Student: How does a binder cover a site where greasy side chains lie among arginines and glutamates, without burying those charges unpaired? The target here is a NUDIX domain-containing protein from Rhizobium, and the binder is a nanobody.

Target sequence: MHPPRHPPELNAKMPASAGGRKVDQSGAICCRVERGGKLSVLLLTSRDTGRWVIPKGYLQRKEKPYRCAQREAFEEAGIIGKVRKRPLGYYTYLKDQETSLAVSVHLLRFKEESDRFPECTQRRKIWIAPAEAALLVEEPELQALFRLIDADNPLTSQDRLKPRRIAGRRPTADAAVSLATLPSSH

Starting nanobody: QVQLVESGGGMVQPGGSLRLSCAASGFTLPIEFQSWVRRAPGKGPEWVSTIFVDDGETSYADSVKGRFTISRDNAKNTLYLQMNSLKPEDTALYYCATFDGDSTVGTLHWGQGTQVTVSS

Predicted starting complex, target first:
């Protein structure tokens, strides 16, 4: 279970200095506002394992994390949008069951979708409610980030999907819907 | 209307095997994939495995890879999970989740779950 969620309250304010939380990769949670004001988010299949992931990849030389997230959203999914510079949060995963990689996660507000992009035939792509996305991804910290988004401000881009501390963000009707969509003994 | 009915759960000793089934009916939109998701006592949901309907591509959580096998009978619209080398940690309520889509956004549907208990 390491590295643990070092900011367990999901303090999105990483040190701005170069000595902040070190990441190997950056990824984007691409958000689209659907009819009725509900949010959907994008998932892709990993080319290696077929697991549901967000668009993500390694930082290029001197590349800012948010720029990497924006670039990968286009290269892997054909998504063009406005990316938040400050990460929503972070997660770790094991690549090839051996190497622990840290990923910074940035919200990206959907603007348009291109049919022509580098990986257009290589991955399956779905748009799904954030609560449901949390049930399909494997990484616990990424699940928590989707649940944070699902705590429902389906209101438009004027709220800018600003992250709050996960522990301090109170569930609303959307969180109840998330629990209701997974059948339980109740 | 959409219906997902899980079966095949039960009590088994560590090292044992079980085969879960999920019969799907009433879908009017194409099913893109199905997944197994489990919920252990006192814990949140944990994704287990996914299979795509069109080509049978599969994926597994690390915790079950090599022990569990997801499959489908497309003619019967039935999803399976073969669980071998079961451990006490596999004790959970196992749900069939099915994703169908339209031109806007897909929906994940759930069954009622089937209980698996691994205990000596």
């Amino acid at each position: 279970m390491h590295p643990p969620r070092h900011p367990p309250e999901l303090n999105a304010k990483m040190p701005a200095s170069a000595g902040g939380r070190k990441v190997d990769q950056s990824g984007a949670i691409c958000c689209r506002v659907e009819r009725g004001g509900k949010l959907s988010v994008l998932l892709l299949t990993s080319r290696d394992t077929g697991r549901w992931v967000i668009p993500k990849g390694y930082l290029q030389r001197k590349e800012k994390p948010y720029r990497c997230a924006q670039r990968e959203a286009f290269e892997e999914a054909g998504i063009i949008g406005k990316v938040r510079k400050r990460p929503l949060g972070y997660y770790t995963y094991l690549k090839d069951q051996e190497t622990s990689l840290a990923v910074s996660v940035h919200l990206l507000r959907f603007k348009e979708e291109s049919d022509r992009f580098p990986e257009c035939t290589q991955r399956r792509k779905i748009w799904i409610a954030p609560a449901e996305a949390a049930l399909l991804v494997e990484e616990p910290e990424l699940q928590a980030l989707f649940r944070l988004i699902d705590a429902d401000n389906p209101l438009t881009s004027q709220d800018r999907l600003k992250p709050r501390r996960i522990a301090g963000r109170r569930p609303t009707a959307d969180a109840a819907v998330s629990l209701a969509t997974l059948p339980s003994s109740h | 209307q959409v219906q997902l009915v899980e079966s095949g759960g039960g009590m088994v000793q560590p090292g044992g095997s079980l085969r879960l089934s999920c019969a799907a009916s009433g879908f009017t939109l194409p099913i893109e994939f199905q997944s197994w998701v489990r919920r252990a006592p006192g814990k949140g949901p944990e994704w287990v495995s996914t299979i795509f309907v069109d080509d049978g591509e599969t994926s597994y959580a690390d915790s079950v890879k090599g022990r569990f096998t997801i499959s489908r009978d497309n003619a019967k619209n039935t999803l399976y999970l073969q669980m071998n080398s079961l451990k006490p940690e596999d004790t959970a309520l196992y749900y069939c989740a099915t994703f169908d889509g339209d031109s806007t956004v897909g929906t994940l549907h759930w069954g009622q779950g089937t209980q698996v208990t691994v205990s000596s």

Tutor: All the structures and outcomes are computed predictions, untested by experiment. Numbering runs sequentially along each chain, without an antibody scheme. At the start, binder F33, F52 and F99 cover a patch including target W52, I126 and I128, while acidic binder residues pair with target R51 and R124. Each step mutates the incumbent, the best design so far.

Student: Binder L108, in CDR3, rests against target helix residues E132 and L136. What does L108P do?

Tutor: Predicted binding is about the same, so leucine stays. Proline touches only E132, and binder F99 trades target I126 for L136. A compact nonpolar residue seems sufficient here.

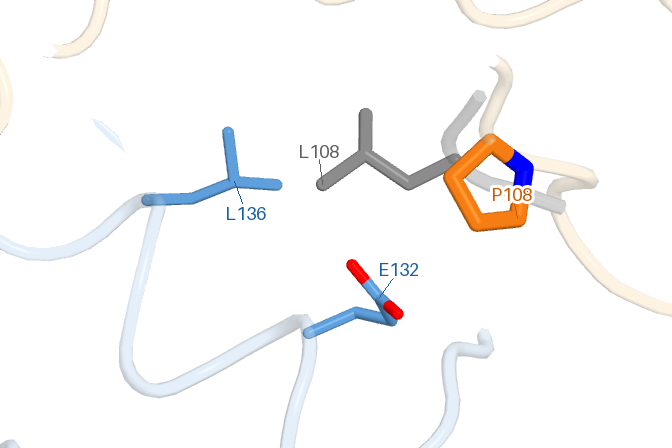
L108P, with the old side chain gray, the new one orange, and target E132 and L136 blue. The close-ups each come from a single predicted structure, whose polar contacts are dashed; some don't hold up in repeat predictions, and the text doesn't count them.

Student: S103 in CDR3 has no lasting target contact. What about S103P?

Tutor: It is predicted to bind better and becomes the incumbent. Proline has no steady partner either, so contacts don't explain the gain. Its ring may restrict the loop to a useful shape.

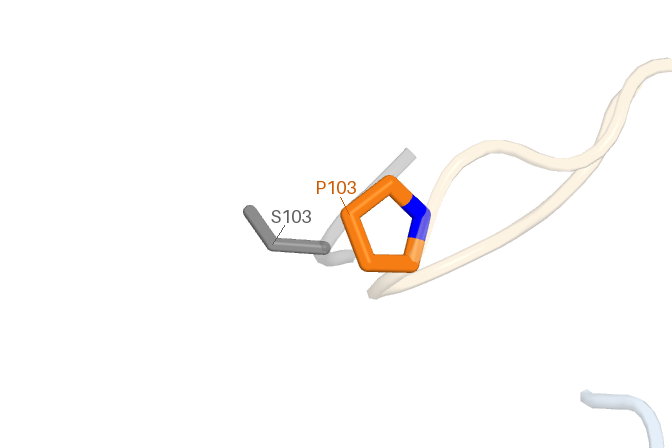
S103P, with no target residue near enough to draw.

Student: Next door, T104 hydrogen-bonds through its backbone to target R32. How does T104S fare?

Tutor: The modelled interaction gets weaker, and threonine stays. The binder shifts, with serine only grazing target R32 and E34. Threonine's branched side chain may help position the backbone for that bond.

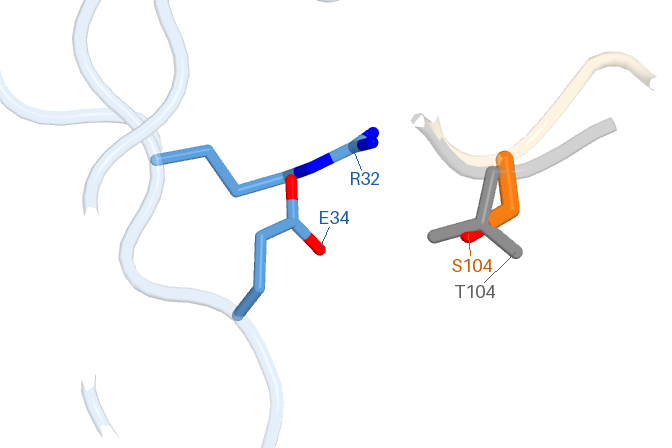
T104S beside target R32 and E34.

Student: V105, also in CDR3, lies against target E34, S40 and W127. And V105S?

Tutor: That mutation is computed to be unfavorable and is dropped. In an altered pose, serine merely brushes target K38. Losing valine's nonpolar packing is the likely cost in this incumbent.

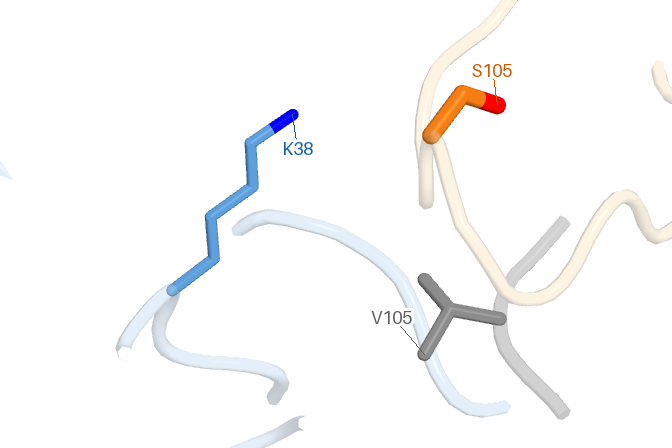
V105S near target K38, with the old binder laid onto the new pose.

Student: In CDR2, F52 contacts target T45, W52 and R124. What happens with F52E?

Tutor: It is predicted to bind far worse, so phenylalanine remains. No reliable pose emerges. Glutamate could in principle pair with arginine, but it probably cannot replace a broad ring against tryptophan.

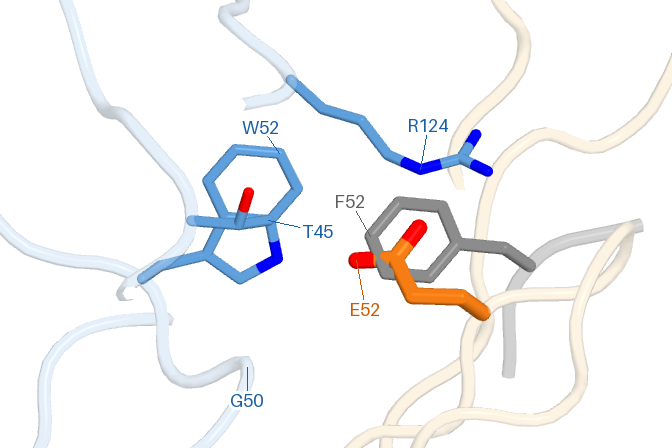
F52E with target T45, G50, W52 and R124.

Student: S59 in CDR2 sits against target G50 and R51. What comes of S59Y?

Tutor: The modelled interaction gets much weaker, and serine stays. Tyrosine meets target T49 and G50 as the binder moves. Binder P45 gains a backbone hydrogen bond to target Q143, but binder F33 and W47 leave target L136, and binder Y60 loses its backbone bond to target R51. The ring seems too bulky for this spot.

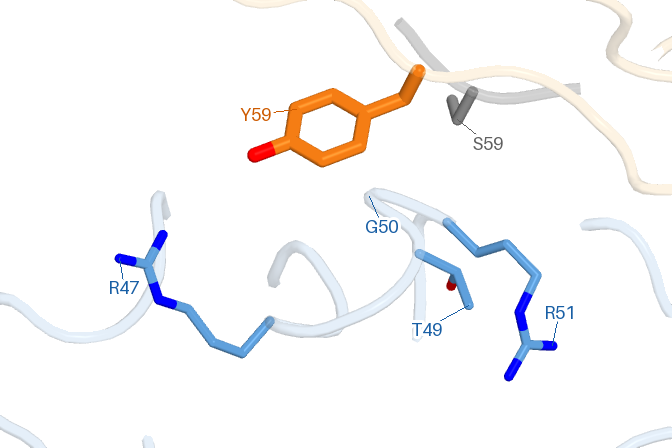
S59Y with target R47, T49, G50 and R51.

Student: Its neighbor T58 only skims target T49. What does T58R give?

Tutor: A design predicted to bind worse, which is set aside. The pose changes, yet arginine still just skims T49, so the contacts offer no clear explanation.

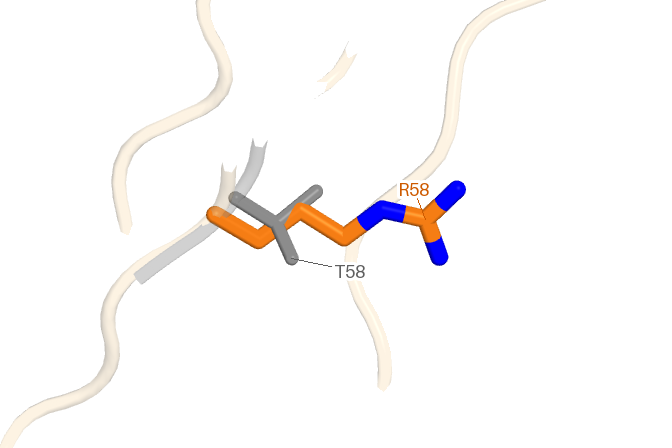
T58R, with no target residue within drawing range.

Student: Binder E32, in CDR1, hardly reaches target I126. How about E32Y?

Tutor: This step is computed to be favorable and is carried forward. Tyrosine settles against I126, plausibly a better partner for a ring than for a carboxylate. The pose adjusts: binder P103 now meets I126 and forms a backbone-to-backbone hydrogen bond with target W127. Meanwhile, binder V105 leaves target E34 and W127, and binder L108 leaves target L136.

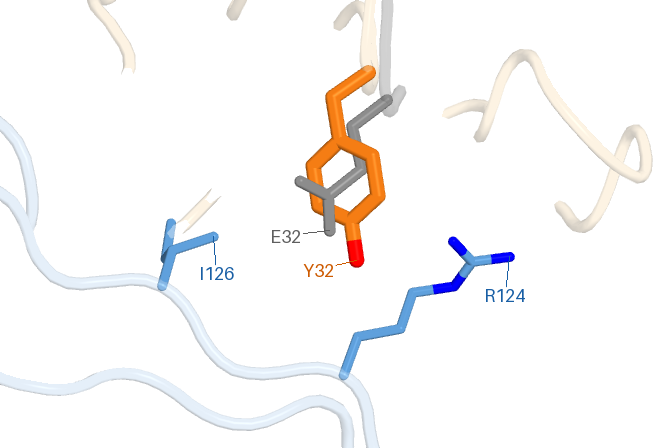
E32Y beside target R124 and I126.

Student: Binder S59 now touches target G50 and R51 and hydrogen-bonds to the G50 backbone. What about S59W?

Tutor: It is predicted to bind far worse and is discarded. Tryptophan lies on target D48, T49 and G50 in a displaced pose. Binder W47 loses target L136 and E138, and Y60 again loses its bond to target R51. Both large rings appear to pry neighboring contacts apart.

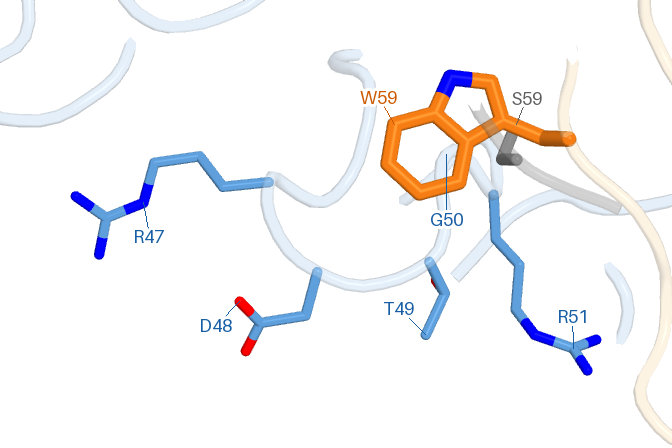
S59W with target residues R47 through R51.

Student: D100 in CDR3 has no stable partner on the target. What does D100S change?

Tutor: Predicted binding hardly moves, so the incumbent stands. Serine finds no partner either, although binder W47 loses target E138. The charge here seems to matter little.

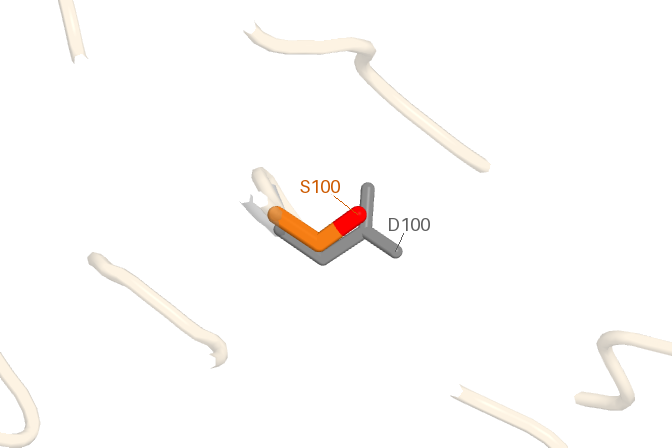
D100S, with no target residue close enough to show.

Student: F33 in CDR1 nestles among target W52, I126 and L136. And F33Y?

Tutor: It is computed to be strongly unfavorable, so F33 stays. The binder can no longer be placed with confidence. Tyrosine adds only a hydroxyl, but this greasy pocket probably offers it neither room nor a hydrogen bond.

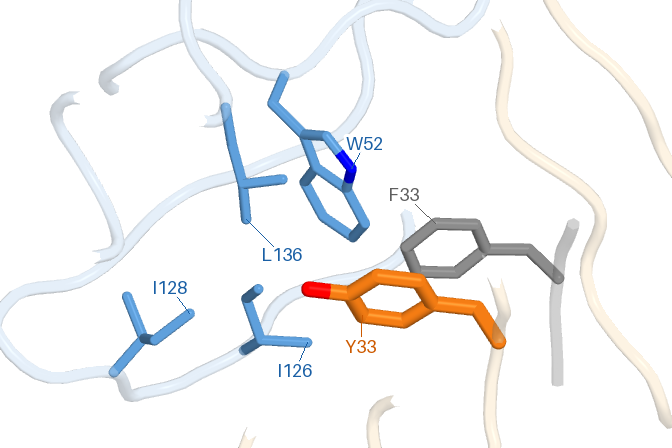
F33Y among target W52, I126, I128 and L136.

Student: Binder V105 now lacks a steady target contact. How does V105E do?

Tutor: The modelled interaction is about as strong as before, and valine is retained. Glutamate also makes no lasting contact. Binder Y32 gains a hydrogen bond to target R124, while binder W47, S59 and P103 lose packing against target E138, R51 and I126, respectively. Position 105 probably became more tolerant once E32Y moved it off the target.

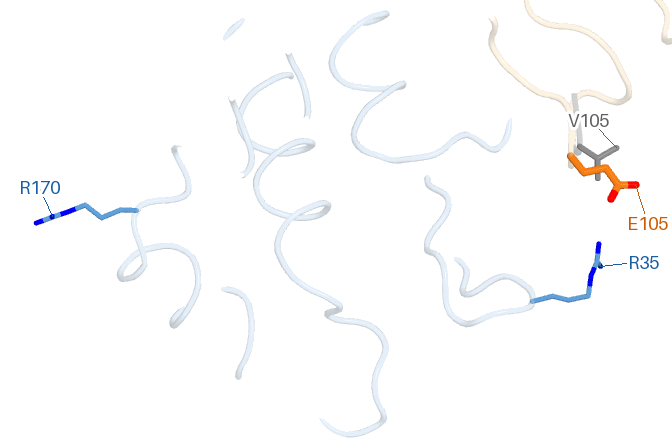
V105E with target R35 and R170.

Student: Binder L108 currently leans on target I128 and E132. What follows from L108H?

Tutor: The design is predicted to bind much worse and is not kept. It has no dependable pose. Since proline was tolerated earlier, histidine's polarity or shape may be the trouble beside I128.

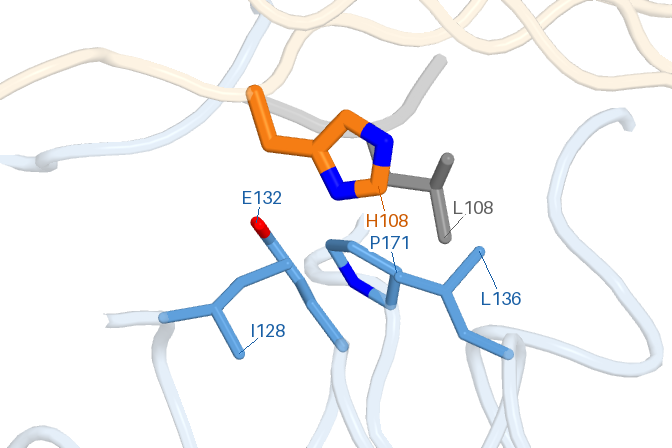
L108H with target I128, E132, L136 and P171.

Student: Binder P103 touches target I126 and bonds to the W127 backbone. What about P103T?

Tutor: The modelled interaction weakens, so proline stays. The binder shifts, leaving threonine in glancing contact with target K125, I126 and W127. Proline's advantage over both serine and threonine suggests that a constrained backbone helps.

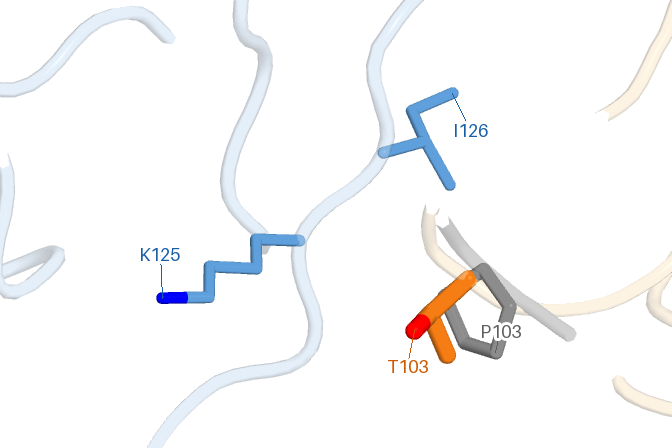
P103T beside target K125 and I126.

Student: With binder L108 against target I128 and E132, what does L108R do?

Tutor: It is computed to be highly unfavorable, and leucine remains. In a changed pose, arginine scarcely reaches target E132, L179 and A180. Binder P103 loses its hold on target I126 and W127, and binder T104 loses its bond to target R32. Despite the nearby glutamate, this position appears to prefer nonpolar packing.

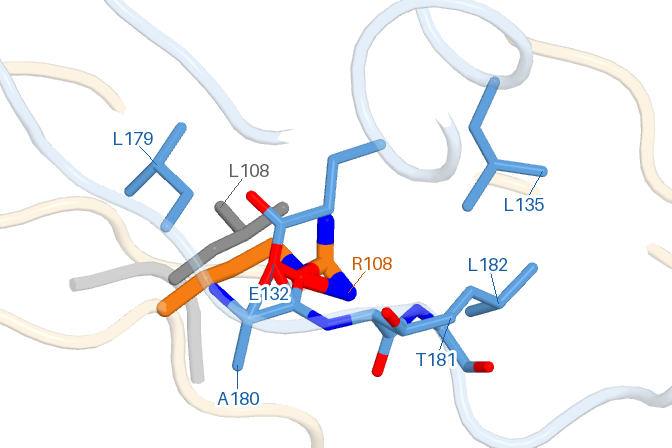
L108R with target E132, L135 and L179 through L182, the old binder laid onto the new pose.

Student: E57 in CDR2 forms a salt bridge with target R124. How does E57K turn out?

Tutor: The modelled interaction gets stronger, making this the incumbent. Lysine has no steady target contact, but binder Y32 gains a hydrogen bond to R124. That bond also appeared with V105E without benefit, so it is an incomplete explanation. Binder D54 and D55 already pair with R124, and lysine may ease the crowding of negative charge in the loop.

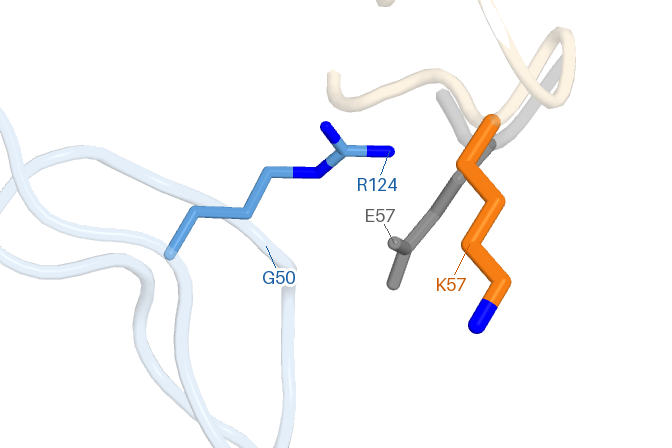
E57K with target G50 and R124.

Student: Which design comes out best overall?

Tutor: The one carrying S103P, E32Y and E57K. It is predicted to bind far better than the start, with a confidently modelled interface.

Final nanobody: QVQLVESGGGMVQPGGSLRLSCAASGFTLPIYFQSWVRRAPGKGPEWVSTIFVDDGKTSYADSVKGRFTISRDNAKNTLYLQMNSLKPEDTALYYCATFDGDPTVGTLHWGQGTQVTVSS

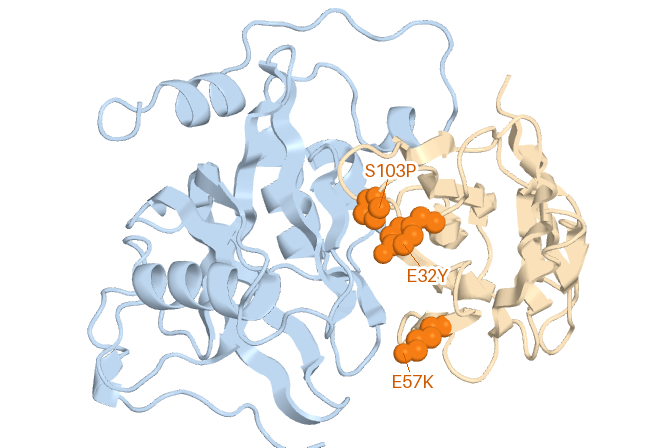
The whole final complex, target pale blue and binder pale orange, with side chains that differ from the start as orange spheres.

Student: So what does this target want from a binder?

Tutor: The predictions favor aromatic cover for target W52 and I126: phenylalanines at binder positions 33 and 52, and tyrosine at 32. In CDR3 they favor proline at 103 and threonine at 104, whose backbones bond to target W127 and R32, plus a nonpolar residue at 108. Position 59 does best small, beside target G50 and R51.

Binder P45, W47 and W110 add packing around target L135 and L136, while binder D54, D55 and D62 pair with the site's arginines, though no mutation tests these positions.

The predictions argue against glutamate at 52, an added hydroxyl at 33, large rings at 59, arginine at 58, and histidine or arginine at 108. They also caution against matching every target charge with its opposite: at 57, they favor lysine even at the cost of a salt bridge.